Engineer: The target is the YbhB/YbcL family Raf kinase inhibitor-like protein from sulfur-oxidizing symbionts.

Target sequence: MRTVSTITLLLLASPAQADQSFQLTSPDIKTGTLLDKTQVFNGFGCNGGNISPQLNWSGAPKKTKSFAVTVYDPDAPTGSGWWHWVIFNIPADAVELARNAGNPTSHLAPERSVQSRTDFGSAGFGGACPPKGHGKHRYQFKVHALDVQRLDIGPDSSGALAGYYINAHQLGVAEIEAIYERSTPLSPPANFSVK

Starting minibinder sequence: DNKATLVNKDTGEEVEVTISDADLAKLSYLDAVLAKALIEYLSKGDIDKAKKILEELKKRRAKSDNVYLGMFVSDAQYIINLIDAARAQ

In silico complex, binder last:
């Protein structure tokens, strides 16, 4: 009857240990934490820095021929989320996007990469700006390892179209999911008046 | 510049609605005029006029795909809801 304890130890030793896996890290953002004002949009009533975070990755699948990076809010009340950043054709030897690479005029993104149209209507990184009082939104920063050197789509492609092509060529994906919210009062009884 | 701020009289907590000149330039002329007027009435405490303008902008948003209008209307409604909750107490 005292041999049952041995079986429990086998369950603790199992399969949660991963092989070298595709990982995305950042000094600027962390999964489960609020975005800093640096990554908040400058517009829509937000006054943020609108600076894309430093992104670093490692452990890409061996057959990777390019990368794409996407930033997507699935919680935006649009019926189809909100694409905050779409960049693809990142060379296979790249291991990072520098802080502010999402500003197309900075020229910090890899030369052959393409930053395509976001749901803001233009290319480049647009920071978080969820509607006031809507609660926390998720901001999914993903790096996608792709099996082609370039995607056969242009810079005017929507986030959804780019996402379709990215998924069709994806060998692996790594993610940081941050959060952000605006103007949720701390107290439900609102004794607010015009200042 | 174009800003109205509420303060919670008990806690000092502030919330605001704002629209930059750059965002105004993304709106149609009439929507931009109405958005500025809404903020001006809010900042003066003329809530009834601000609410009338908000209802007109909501009608205009229902027929528009302009995301800058949509976000402004959403934020303005949130602020007006806070005022209405306070007045009902």
């Amino acid at each position: 009857m005292r041999t049952v304890s041995t079986i429990t130890l086998l369950l603790l030793a199992s399969p949660a240990q991963a092989d070298q896996s595709f990982q995305l890290t950042s000094p600027d953002i962390k999964t489960g934490t609020l975005l800093d004002k640096t990554q908040v949009f400058n517009g829509f009533g937000c006054n943020g820095g609108n600076i894309s975070p430093q992104l670093n990755w490692s452990g890409a699948p061996k057959k990777t021929k390019s990368f794409a990076v996407t930033v997507y809010d699935p919680d935006a009340p649009t019926g189809s989320g909100w694409w905050h950043w779409v960049i693809f054709n990142i060379p296979a030897d790249a291991v990072e996007l520098a802080r502010n690479a999402g500003n197309p005029t900075s020229h910090l993104a890899p030369e052959r990469s393409v930053q395509s149209r976001t749901d803001f209507g233009s290319a480049g990184f647009g920071g978080a700006c969820p509607p006031k009082g809507h609660g926390k939104h998720r901001y999914q920063f993903k790096v996608h390892a792709l099996d082609v050197q370039r995607l056969d789509i242009g810079p005017d492609s929507s986030g959804a179209l780019a996402g379709y092509y990215i998924n069709a060529h994806q060998l692996g994906v790594a993610e940081i999911e941050a959060i952000y919210e605006r103007s949720t009062p701390l107290s439900p009884p609102a004794n607010f008046s015009v200042k | 510049d174009n800003k109205a701020t509420l303060v919670n009289k008990d806690t000092g907590e502030e919330v605001e609605v704002t629209i930059s000149d750059a965002d105004l330039a993304k709106l149609s002329y009439l929507d931009a005029v109405l958005a500025k007027a809404l903020i001006e009435y809010l900042s003066k405490g003329d809530i009834d006029k601000a609410k009338k303008i908000l209802e007109e902008l909501k009608k205009r948003r229902a027929k528009s795909d302009n995301v800058y209008l949509g976000m402004f209307v959403s934020d303005a409604q949130y602020i007006i809801n806070l005022i209405d909750a306070a007045r009902a107490q």

Analyst: Every structure and binding outcome here comes from computation, not measurement.

Engineer: How would you characterise the impact of T18V on the bound state?

Analyst: It is predicted to be stabilised, so this variant becomes the parent sequence. T18, in the binder's second strand, rests against target G45. Valine has a similar shape without the hydroxyl and only grazes target F44 and G45. Binder I19, D23 and K26 now pack on that F44, though a few contacts from helix 4 lapse. The gain may come from the binder settling differently around the aromatic ring.

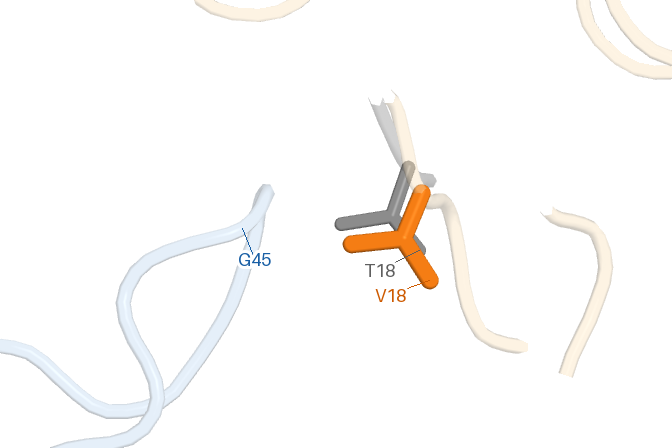
T18V beside target G45, with the old side chain gray, the new one orange and target residues blue. Throughout, dashed lines are the polar contacts of just the one model drawn; the text goes by what most predictions agree on, which may be fewer bonds.

Engineer: Does M71G/L82I reduce the binder's affinity for the target?

Analyst: Yes, predicted affinity falls sharply, and no reliable complex emerges. Both positions are in helix 4, where M71 lies against target F41, F44 and C129, and L82 against target F192. Glycine removes a hydrophobic side chain and isoleucine adds branching near the backbone, and both suit a helix less well. Either could be responsible.

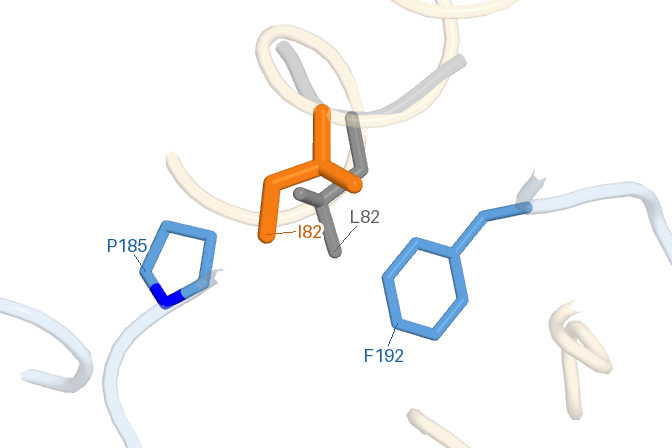
L82I near target P185 and F192, with the variant laid onto the parent's pose.

Engineer: Can you tell me whether F72E/Q89V damages the interface?

Analyst: Yes, binding likely suffers badly, and the binder's placement becomes uncertain. F72, in helix 4, packs on target F44, while the terminal Q89 only brushes target P189, A190 and N191. Putting a charge where two aromatic rings meet is a plausible cause, but this pair doesn't isolate it.

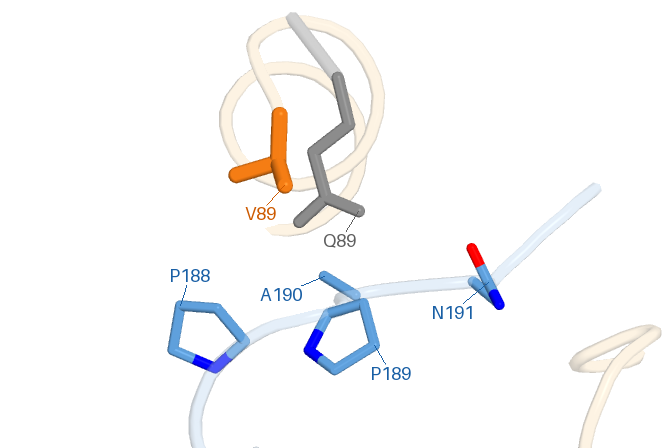
Q89V near target P188, P189, A190 and N191, with the variant laid onto the parent's pose.

Engineer: After A85K, does the binder bind more or less avidly?

Analyst: Less avidly, the model suggests. A85, late in helix 4, hardly reaches target A190, whereas lysine packs against it. Elsewhere, binder I19, D23 and K26 lose their hold on target F44, and the contacts drift back toward the starting arrangement. That loss may outweigh the local gain.

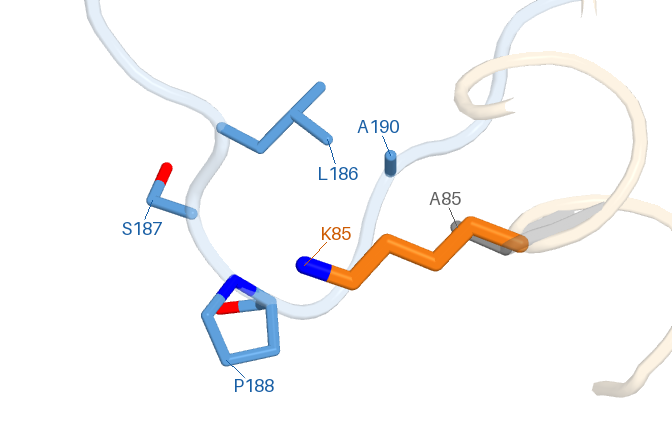
A85K with target L186, S187, P188 and A190.

Engineer: Is the N8L/S20T variant predicted to strengthen or weaken binding?

Analyst: Predicted to strengthen it, and both mutations join the parent sequence. In strand 1, N8 touches target F192, whereas leucine packs on target P185 and P189. Binder K9 picks up F192, and binder V15 gains P185. Loop position 20 makes no lasting target contact as either residue. Proline rings offer a nonpolar surface that suits leucine, so N8L is the likelier contributor, though it isn't tested alone.

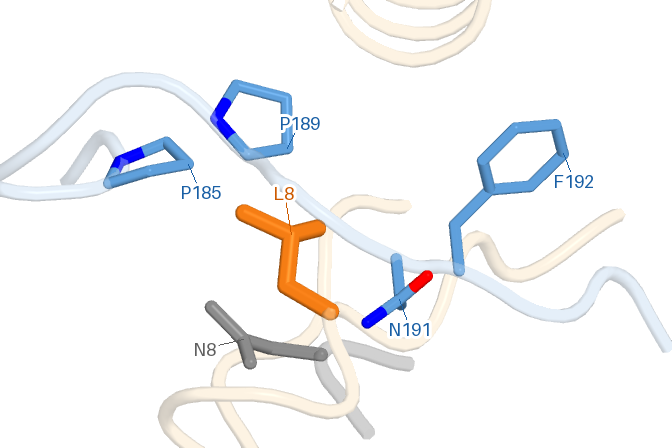
N8L with target P185, P189, N191 and F192.

Engineer: What does F72Y do to the bound state?

Analyst: It is predicted to be strongly destabilised, with no dependable binding mode. Binder F72 packs on target F44, and tyrosine adds only a hydroxyl to that ring. There may be no room or hydrogen-bond partner for it. Together with the glutamate variant, this suggests the position tolerates polar groups poorly.

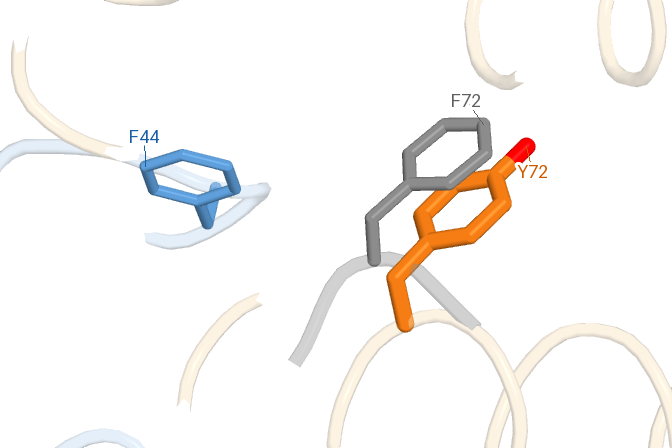
F72Y beside target F44, with the variant laid onto the parent's pose.

Engineer: Does Y68H lower affinity for the target?

Analyst: Yes, the predicted drop is large. Y68, in helix 4, spans target F41 and F44, but histidine keeps only F44. Binder M71 gains a contact with target F120, which doesn't compensate. A smaller, more polar ring probably covers this phenylalanine cluster less well.

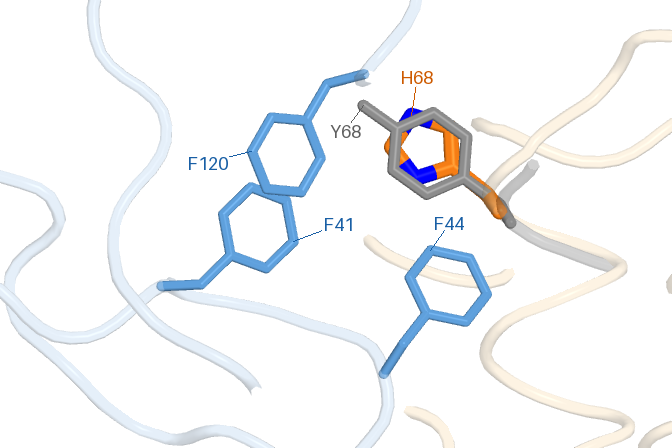
Y68H with target F41, F44 and F120.

Engineer: Would you be able to tell me whether R87H harms the interface?

Analyst: No, binding likely holds at about the same level, and the parent sequence keeps R87. At this end of helix 4, both arginine and histidine pack on target F192. Each can lay a flat group against a ring, so a full positive charge seems unnecessary.

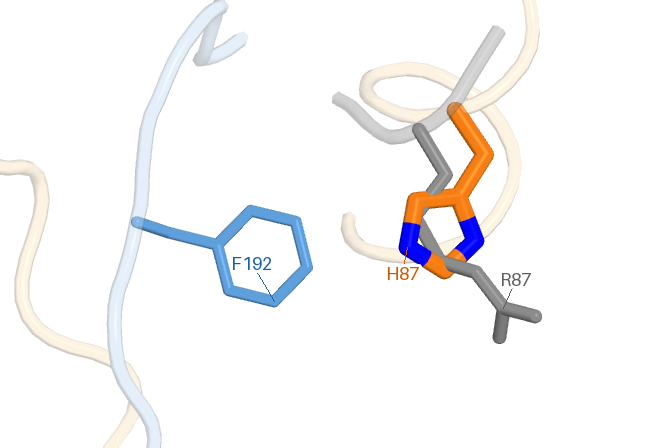
R87H beside target F192.

Engineer: With D23L/M71L, does the binder bind more or less avidly?

Analyst: Far less avidly in the prediction, which no longer settles on a pose. D23, in helix 1, packs on target G43 and F44 and hydrogen-bonds to the F44 backbone, a bond leucine's side chain cannot make. At binder position 71, leucine stays hydrophobic but may lack methionine's flexible reach among target F41, F44 and C129. The two effects can't be separated.

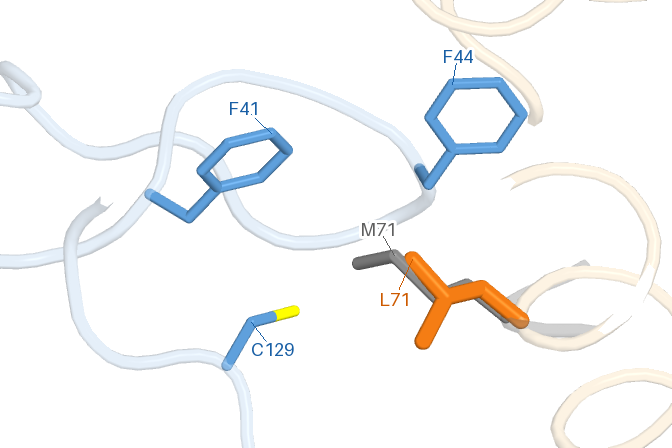
M71L near target F41, F44 and C129, with the variant laid onto the parent's pose.

Engineer: Is A4W/V18L predicted to strengthen or weaken binding?

Analyst: Predicted to weaken it greatly. In strand 1, tryptophan packs on target K195, which A4 scarcely reaches. In strand 2, L18 replaces valine's light touch with packing on target V194 and a backbone hydrogen bond to target G45. However, binder L8 leaves target P185 and P189 for F192, and binder T5 stops packing on K195. The added bulk may pull the strands out of a better arrangement.

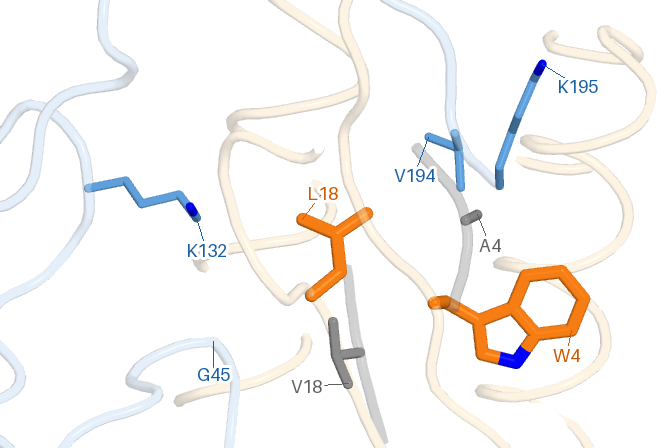
V18L and A4W with target G45, K132, V194 and K195.

Engineer: How would you characterise the effect of V7T/I83W on the bound state?

Analyst: The model has it heavily destabilised. In strand 1, threonine keeps V7's backbone hydrogen bond with target S193 but loses the packing on target K195. In helix 4, tryptophan retains I83's contact with target F192 and adds target V194. Meanwhile, binder E13, V15 and L82 all come off target P185. The large ring might wedge that region apart, although threonine could share the blame.

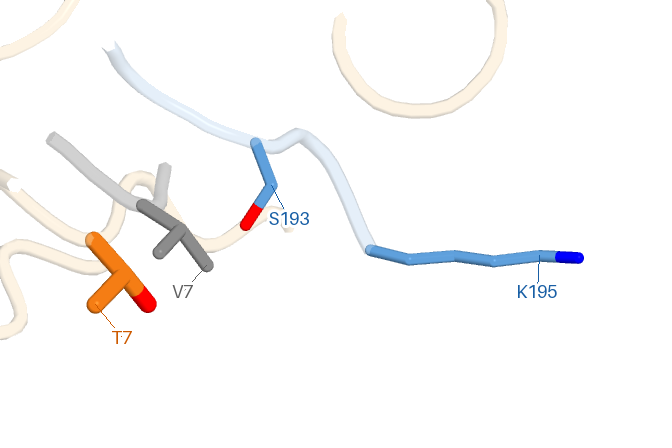
V7T with target S193 and K195.

Engineer: Does L42P reduce the binder's affinity?

Analyst: Yes, computed affinity drops steeply, and no trustworthy pose remains. L42 makes only glancing contact with target V194, so lost packing explains little. It sits in helix 2, however, and proline lacks the backbone NH that a helix needs. I suspect damage to the binder's own fold.

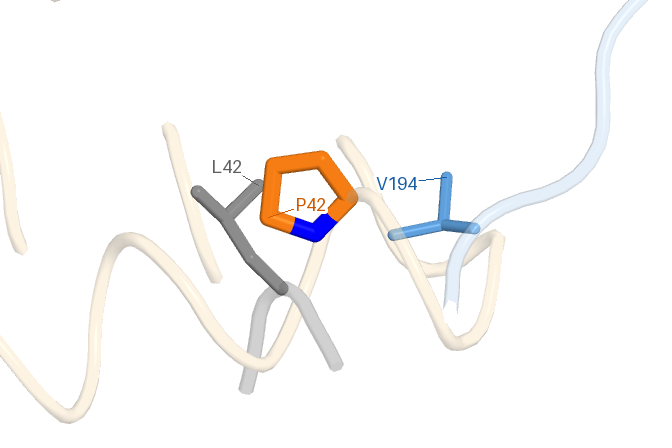
L42P near target V194, with the variant laid onto the parent's pose.

Engineer: Can you tell me whether E16N/Y78E damages the interface?

Analyst: Yes, binding likely suffers severely, leaving the complex poorly defined. E16, in strand 2, only skims target K132, while Y78, in helix 4, packs on target K132, G133 and T184. Glutamate might seem a match for the lysine, but it cannot supply tyrosine's broad, flat surface. That is a plausible cause, with E16N's share unknown.

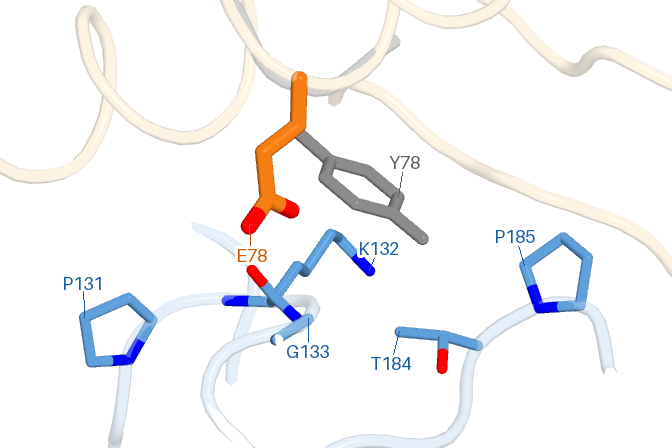
Y78E near target P131, K132, G133, T184 and P185, with the variant laid onto the parent's pose.

Engineer: After L42I/Y78M, is binding more or less avid?

Analyst: Much less avid, according to the model, and the binder shifts position. I42 loses leucine's faint contact with target V194, and M78 keeps none of tyrosine's packing on the target K132 loop or T184. Binder R87 also leaves target F192, and Q89 loses its hydrogen bond to the target P189 backbone. Hydrophobicity alone may not be enough at position 78, though isoleucine could also disturb helix 2.

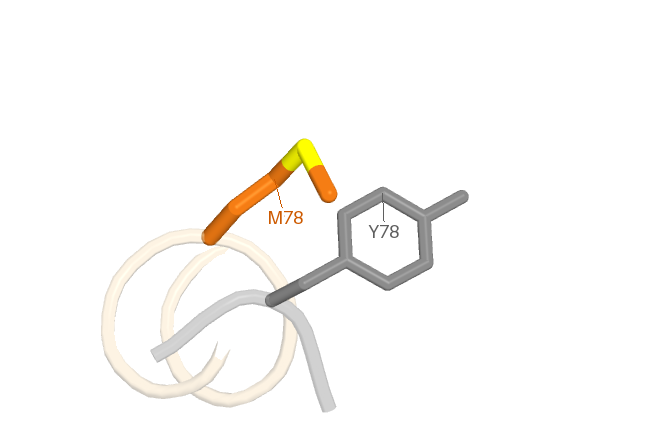
Y78M, with the old binder laid onto the new pose and no target residue close enough to draw.

Engineer: Is the I39L/D75E variant predicted to strengthen or weaken binding?

Analyst: Predicted to weaken it by a wide margin. Position 39, in helix 2, has no consistent target contact before or after. D75, in helix 4, packs on target K132 and forms a salt bridge with target R182. Glutamate keeps the charge but holds neither contact, and binder Y78 loses target G133. Side-chain length may be critical here, though I39L could act through the binder's fold.

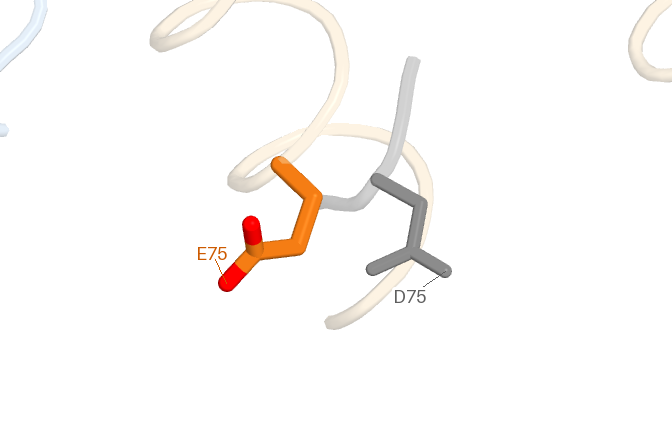
D75E, with the old binder laid onto the new pose and no target residue close enough to draw.

Engineer: What impact does L6G/Y78N have on the bound state?

Analyst: It is predicted to be greatly destabilised, with no convincing docked arrangement. L6, in strand 1, packs on target F192, and glycine removes that side chain while probably loosening the strand. Asparagine is too small to mimic Y78 against target K132, G133 and T184. Every replacement of Y78 fares badly, but always alongside another mutation.

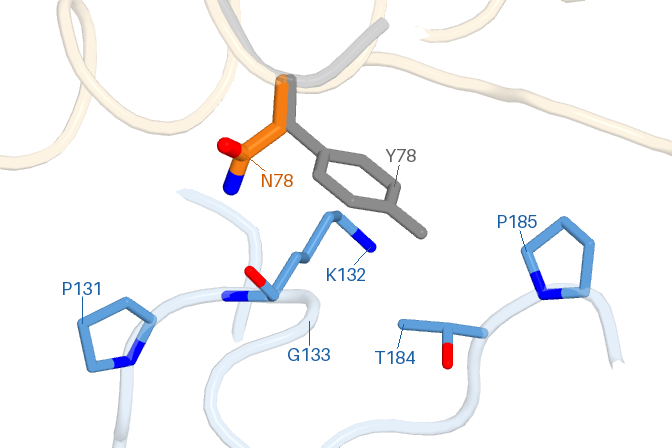
Y78N near target P131, K132, G133, T184 and P185, with the variant laid onto the parent's pose.

Engineer: Does K9L/K52E reduce the binder's affinity for the target?

Analyst: No, it raises predicted affinity, and both mutations are kept. In the loop after strand 1, leucine preserves K9's backbone hydrogen bond with target N191 and its packing on N191 and F192, while losing target S193. Binder D10 regains a hydrogen bond to N191. Position 52, in helix 3, stays clear of the target. Leucine may suit the neighbouring phenylalanine better, or the more negative overall charge may help; the pair doesn't distinguish these.

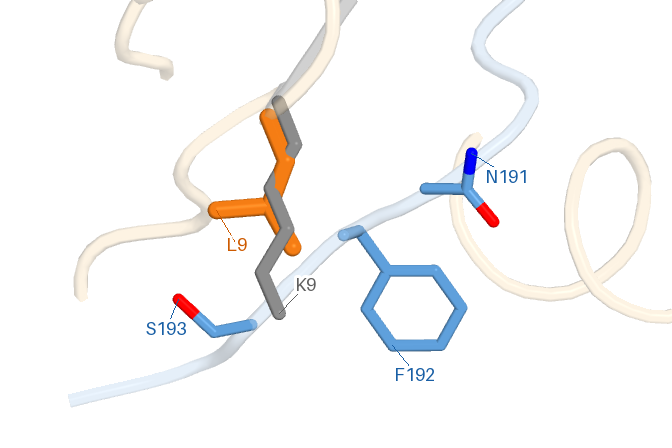
K9L with target N191, F192 and S193.

Engineer: Which design comes out best overall?

Analyst: The one carrying N8L/K9L/T18V/S20T/K52E. Its predicted binding is far better than that of the starting design, and its interface is modelled with confidence.

Final sequence: DNKATLVLLDTGEEVEVVITDADLAKLSYLDAVLAKALIEYLSKGDIDKAKEILEELKKRRAKSDNVYLGMFVSDAQYIINLIDAARAQ

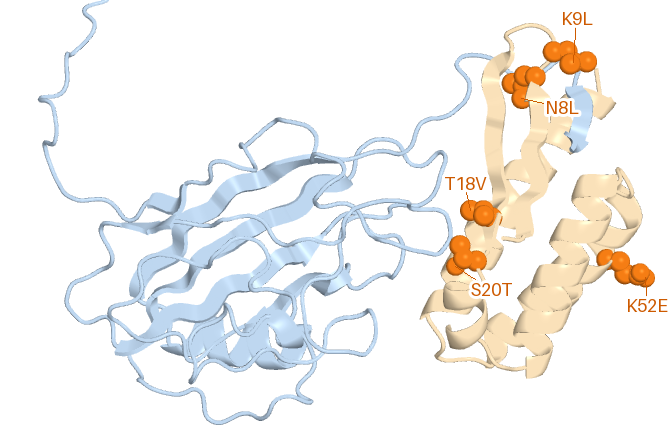
The final complex, with the target pale blue, the binder pale orange and side chains that differ from the start as orange spheres.

Engineer: So what does this target want from a binder?

Analyst: The predictions favor a binder that pairs with the target's C-terminal strand and covers two nonpolar patches. Binder T5, V7 and L9 make backbone hydrogen bonds with target K195, S193 and N191. Around them, hydrophobic binder residues L6, L8, L9, V15, L82 and I83 cover target P185, P189 and F192. Position 87 accepts arginine or histidine.

At the patch formed by target F41, F44 and F120, the predictions favor tyrosine at binder position 68 and phenylalanine at 72, with valine over threonine nearby at 18. The evidence for keeping binder M71, D23 and Y78 comes from paired mutations, but suggests a flexible hydrophobic chain, a hydrogen-bonding group and a broad ring, respectively. The same caution applies to D75, whose short acidic side chain meets target R182.

The predictions argue against a polar group at binder position 72, histidine at 68, lysine at 85 and proline in helix 2. They also disfavor bulky additions that gain local contacts while the binder loses its hold on target P185 or F44.